Sequence changes in a minibinder against a bacterial BFN domain-containing protein

The starting design is a 76-residue minibinder that sits edge to edge with a β-sheet of its target, a bacterial BFN domain-containing protein. Every structure and contact here is predicted, and the effect of each change is inferred from a model's assessment of the interface, not measured.

Starting design: EEITEKEIPIPPHKVKLDSGKIKTTVRAKFVYRGEDIIQVDLLDANGNVVLQVIENGRDPPNNIKYNLDLIFHHLQ

Target, possibly one domain of the full protein: MELIPVKFKKIMQSKSYTCIILGAESKLFAIYTDPIVGRTLQINLMNEPHPRPYTHDLMNFIFEGLDVRVKQVVINDIEDTTYFSRIFLEQQIGERKRILEIDCRPSDSITLALNKNVPVYCTKEVLEKAVPVEE

In silico complex, binder last:
């Protein structure tokens, strides 16, 4: 299976939804989510200060407390304009490594990956099926 | 559904631990629920588990057997 590196380009807000613009090779594509998720993603991406931890901050604290690392994210499927992703979490227990592969909304997985500066990929099949967008 | 296992030899594959220690895996054990792979263990020459990959979540669109390259990509 071929994995293509994905770069975050920008977030675009509207009244009805948020659009996450991603790039892979020479193609731009968009993942749509609701505006509330978009506000949280924007705060995380801009490192904006906020007085109380949000859900992704809580997740990061839990990961840190359990010695779990976000290893990578893969955007692995698209069905009827809905994108799917998997987040890969790594934990070492003694001299054994454990990897958890978990289905995750791309809005959440991308937020966690960007917070930790870990790679995001898509499969070649997803990139081929992705609907291109202009900036 | 029935849990079954299958174990095969693999080309030697190195796993780096957080300490910097490197362990070599030479076998893979696949754990199935029915026909779905739900776990892959990579084993050393003594049969010790060095790496476990566990699918965790509900009803994913892909199972781990389609993602074996992703497992080995993690090890690089």
């Amino acid at each position: 299976m071929e994995l293509i590196p994905v770069k975050f380009k920008k977030i675009m807000q509207s009244k009805s939804y948020t659009c996450i613009i991603l790039g892979a090779e020479s193609k731009l594509f968009a993942i749509y989510t609701d505006p509330i998720v978009g506000r949280t993603l924007q705060i995380n991406l801009m490192n904006e200060p906020h007085p109380r931890p949000y859900t992704h901050d809580l997740m990061n604290f839990i990961f840190e407390g359990l010695d779990v690392r976000v290893k990578q994210v893969v955007i692995n499927d698209i069905e009827d304009t809905t994108y799917f992703s998997r987040i890969f979490l790594e934990q070492q227990i003694g001299e054994r490594k454990r990897i958890l592969e978990i289905d995750c909304r791309p809005s959440d997985s991308i937020t966690l990956a960007l917070n930790k500066n870990v790679p995001v990929y898509c499969t070649k099949e997803v990139l081929e099926k992705a609907v291109p967008v202009e900036e | 559904e029935e849990i079954t296992e299958k174990e095969i030899p693999i080309p030697p594959h190195k796993v780096k631990l957080d300490s910097g220690k490197i362990k070599t895996t030479v076998r893979a054990k696949f754990v199935y629920r029915g026909e779905d792979i739900i776990q892959v263990d990579l084993l050393d020459a003594n049969g010790n588990v060095v790496l476990q990959v566990i699918e965790n979540g509900r009803d994913p669109p892909n199972n781990i057997k389609y993602n074996l390259d992703l497992i080995f990509h993690h090890l690089q």

The binder's fifth strand pairs with the target through backbone hydrogen bonds, from binder V50, Q52, I54 and N56 to target K97, I99 and E101. Nearby, binder L17, K21 and K23 gather around target loop residue E95, while the binder's helix lies against target M1, L3 and F88. Each round makes a change to the incumbent, the best design up to that point.

Round 1 tries V15E in the binder's second strand, and it ranks lower than the start. The valine only grazes target K97. The glutamate packs against that lysine and forms a salt bridge with it, but also comes close to target E90. Repulsion between the two acids may outweigh the new pairing, and V15 stays.

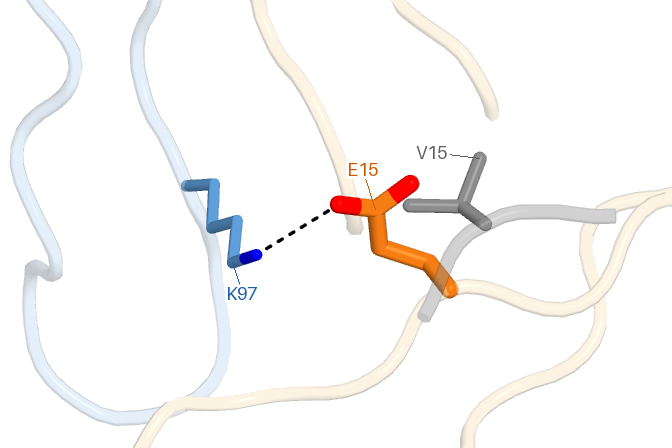
V15E beside target K97, with the old side chain in gray, the new one in orange and target residues in blue. Dashes in these pictures mark polar contacts in a single prediction; only those that persist from model to model count as bonds in the text.

In round 2, L51E is strongly disfavored by the calculation. The leucine, on the pairing strand, rests against target K97 and I99, and with glutamate there the model cannot place the binder reliably. The likely cause is that a charge has replaced a nonpolar contact in a sheltered spot, where it would have to shed its water.

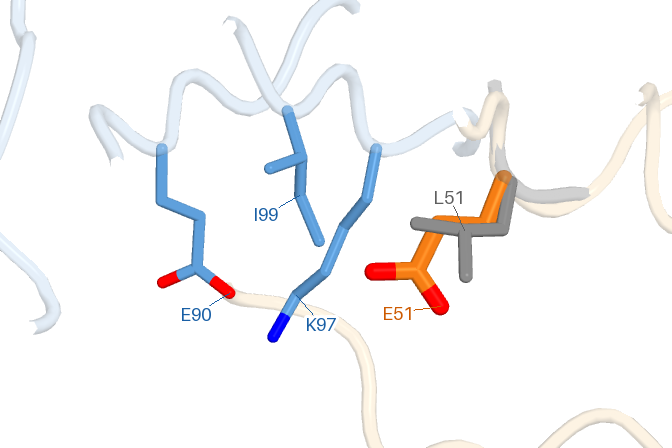
L51E laid onto the earlier design's pose, with target E90, K97 and I99.

Round 3, L70V in the helix, leaves the ranking about where it was. The leucine reaches target M1, L3, V74 and F88, whereas the shorter valine just brushes M1. Binder I64 picks up a contact with target M1, which may partly compensate. The incumbent keeps its leucine.

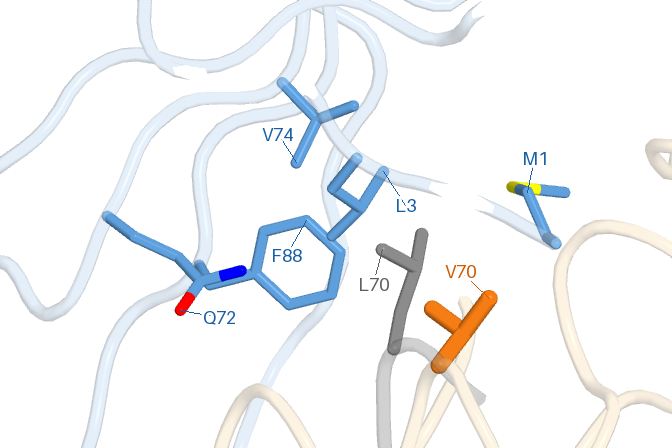
L70V with target M1, L3, Q72, V74 and F88.

V50Y, in round 4, also ranks about level with the incumbent and is not kept. The valine's backbone bonds to target K97, but the tyrosine holds no consistent contact and the binder shifts. Binder K16 and L17 lose contacts with the target, while binder N56 gains a backbone bond to target D103, so losses and gains may roughly cancel.

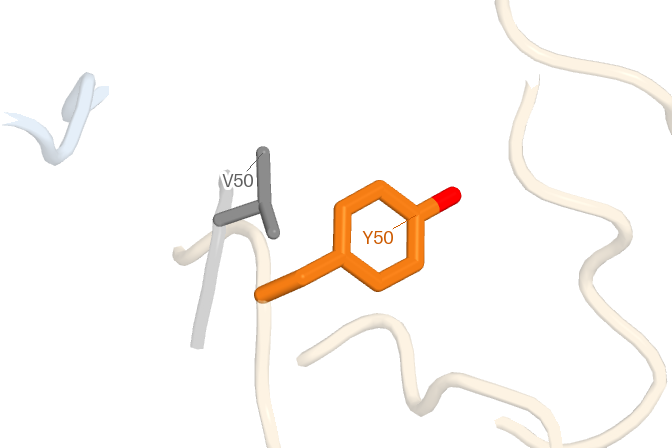
V50Y, with no target residue near enough to be drawn.

Round 5 makes the loop change R58Y, and the calculation shows no real preference. The arginine has no stable partner on the target. In the variant, Y58 and binder N56 both form hydrogen bonds involving the backbone at target D103, but the helix loses some of its hold on target M1, L3 and V74. R58 is retained.

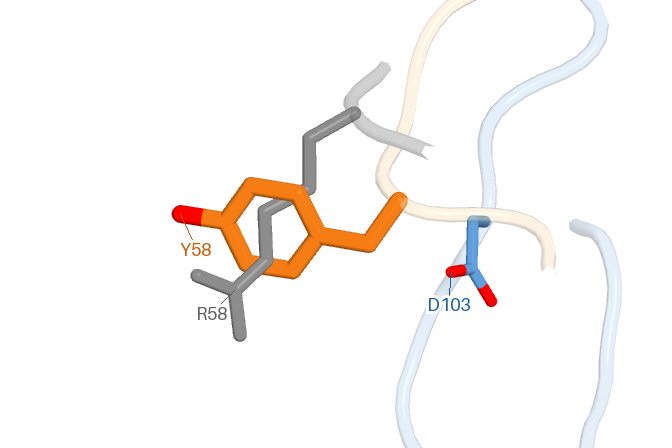
R58Y next to target D103.

With N56D in round 6, the design is less likely to bind, by the model. Both residues make the same backbone bond to target E101, so the difference probably lies in the added negative charge beside an acidic stretch of the target. Binder E55 also ends up close to target E101, and binder V49 and Q52 come off target R96.

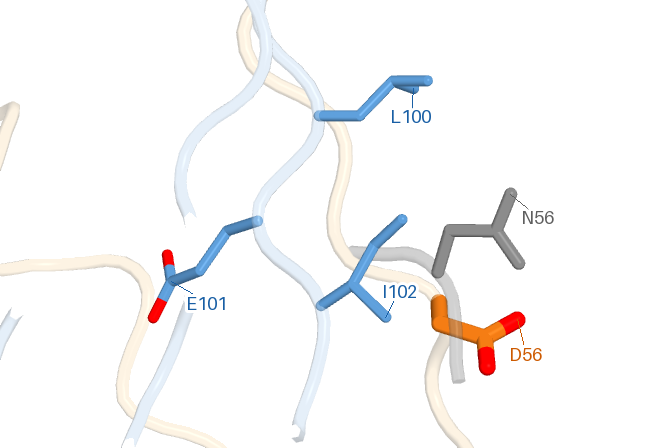
N56D with target L100, E101 and I102.

Round 7 tests H73F in the helix, and it is neither favored nor disfavored. The histidine lies against target L3, while the phenylalanine finds no lasting contact. That contact appears to contribute little, and the starting design remains the incumbent.

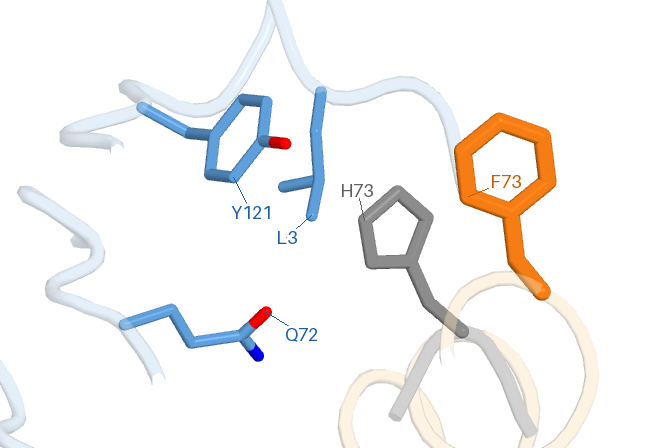
H73F with target L3, Q72 and Y121.

Round 8 tries N56L, which ranks higher and becomes the incumbent. The leucine keeps the backbone bond to target E101, adds one to D103, and lays its side chain against target L100 and I102. Side chains alternate faces along a strand, so these two nonpolar residues share a face despite the acid between them. A hydrophobic patch there would explain why leucine does better than asparagine, and aspartate worse.

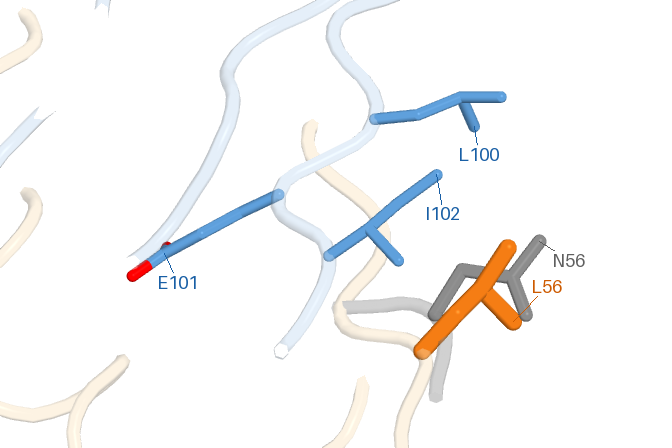
N56L with target L100, E101 and I102.

In round 9, L17P ranks far lower than the new incumbent. The leucine sits against target Q92 and E95, and the proline variant yields no trustworthy arrangement of the complex. Proline lacks a backbone NH and fits poorly in most strands, so it may distort the binder's second strand as well as removing the packing.

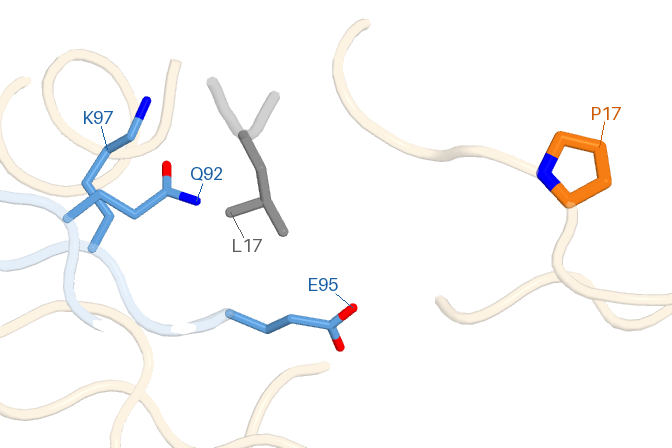
L17P laid onto the earlier design's pose, with target Q92, E95 and K97.

I54Y, in round 10, is disfavored by the calculation. Like the isoleucine, the tyrosine contacts target R98 and L100 and keeps backbone bonds to target I99 and E101. The contacts do not explain the drop.

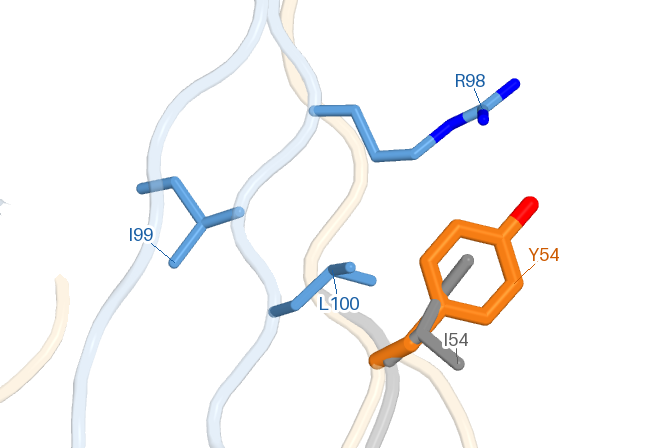
I54Y with target R98, I99 and L100.

Round 11 tries I54H at the same position, and it too ranks lower. Once more the packing partners and backbone bonds are unchanged. Taken together, the two variants suggest that a β-branched aliphatic residue supports the strand, or fits against target L100, better than a flat ring with polar atoms. I54 stays.

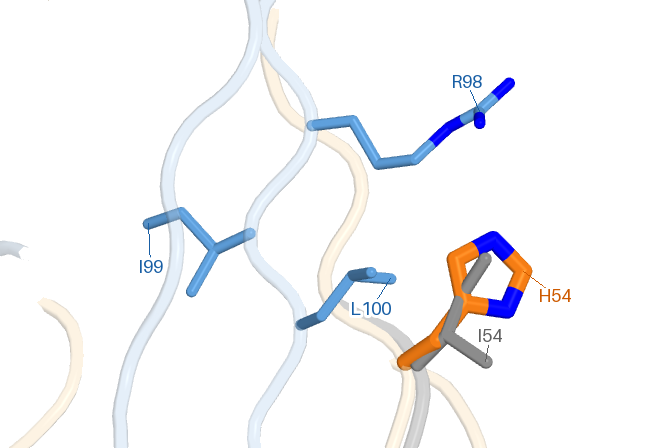
I54H with target R98, I99 and L100.

Round 12 brings E55Y, which is strongly favored by the calculation and joins N56L in the incumbent. The glutamate packs against target R86 and forms a salt bridge with it; the tyrosine gives that up and lies against target E101. Farther away, binder V15 and D18 engage target K97, and binder K23 bonds to the backbone of target E95. Plausibly, an acid near target E101 costs more than its salt bridge returns, while a neutral ring offers a broad packing surface and is well suited to a strand.

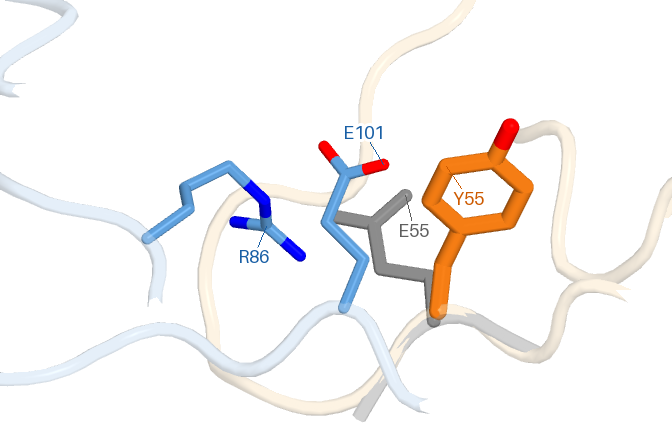
E55Y with target R86 and E101.

In round 13, V53M makes the design less likely to bind, by the model. The valine touches target I99, and the longer methionine reaches target F88 as well. However, binder Q52 loses a hydrogen bond to target R98, binder L70 leaves target L3, and binder D18 moves near the like charge of target E90. The extra bulk may unsettle the surrounding fit, and the valine is kept.

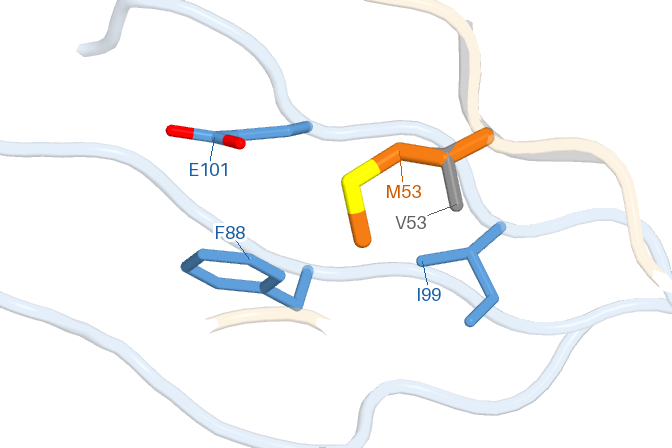
V53M with target F88, I99 and E101.

Round 14, K21V in the third strand, ranks lower. The lysine forms a salt bridge with target E95, which the short, uncharged valine cannot replace. The bridge from binder D18 to target K97 also disappears, as does the packing of binder D69 against target M1. A positive charge here seems useful even with binder K23 serving the same glutamate.

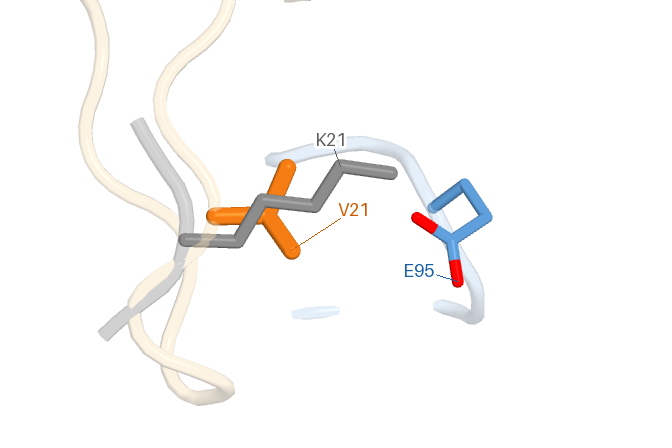
K21V beside target E95.

L17K, in round 15, is heavily disfavored. The leucine's packing against target Q92 and E95 is gone, and the lysine settles on no partner, despite the acid in that loop. Its neighbors suffer too: binder V15 and K16 lose target K97, and binder D18 loses its salt bridge to target R69. Together with the proline result, this suggests that the leucine's nonpolar bulk anchors the whole segment.

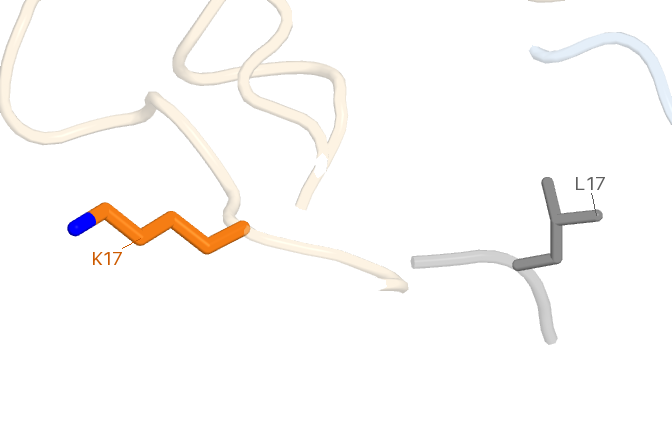
L17K, with the old binder laid onto the new pose and no target residue near enough to be drawn.

Round 16 tries D59P in the loop after the pairing strand; it ranks higher and is carried forward. Neither residue does more than skim target R86. The difference appears next door, where binder R58 gains a salt bridge to target E79 and a backbone hydrogen bond with target R86. Proline may stiffen the loop in a shape that presents the arginine, and removing a negative charge near the target's acids may also help.

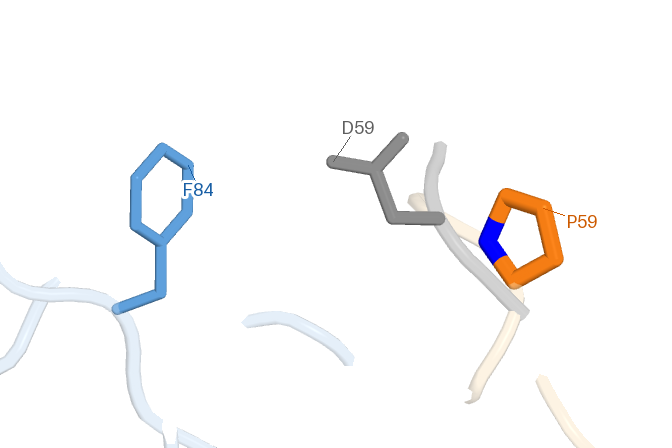
D59P with target F84.

The best design of the series is E55Y/N56L/D59P. It ranks far higher than the start, and its interface is predicted with confidence.

Final design: EEITEKEIPIPPHKVKLDSGKIKTTVRAKFVYRGEDIIQVDLLDANGNVVLQVIYLGRPPPNNIKYNLDLIFHHLQ

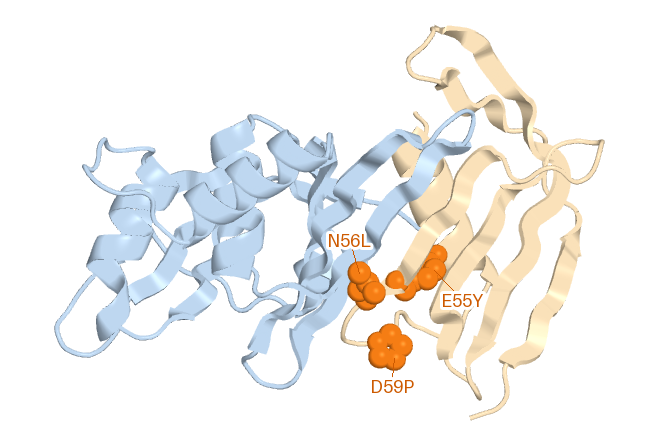
The whole final complex, with the target in pale blue, the binder in pale orange and the side chains of E55Y/N56L/D59P as orange spheres.

Against this target, the predictions favor a binder strand that pairs backbone to backbone with target K97 through D103 and carries mostly nonpolar side chains. On the binder, that means leucine at 51 against target K97 and I99, a compact valine at 53, isoleucine at 54 over target R98 and L100, tyrosine at 55 against target E101, and leucine at 56 by target I102. They also favor a second anchor around target Q92 and E95, with binder L17 providing the packing and binder K21 a positive charge. Beyond the strand, proline is preferred to aspartate at binder position 59, and in the final model binder R58 pairs with target D77 and E79.

The calculation tolerates the changes tried at binder positions 50, 58, 70 and 73, although 58 is varied only before it acquires its salt bridges. It disfavors acids at binder positions 15, 51, 55 and 56, proline or lysine at 17, valine at 21, methionine at 53, and tyrosine or histidine at 54. A salt bridge or an extra contact does not by itself improve predicted binding, particularly when it brings a binder acid close to one of the target's own.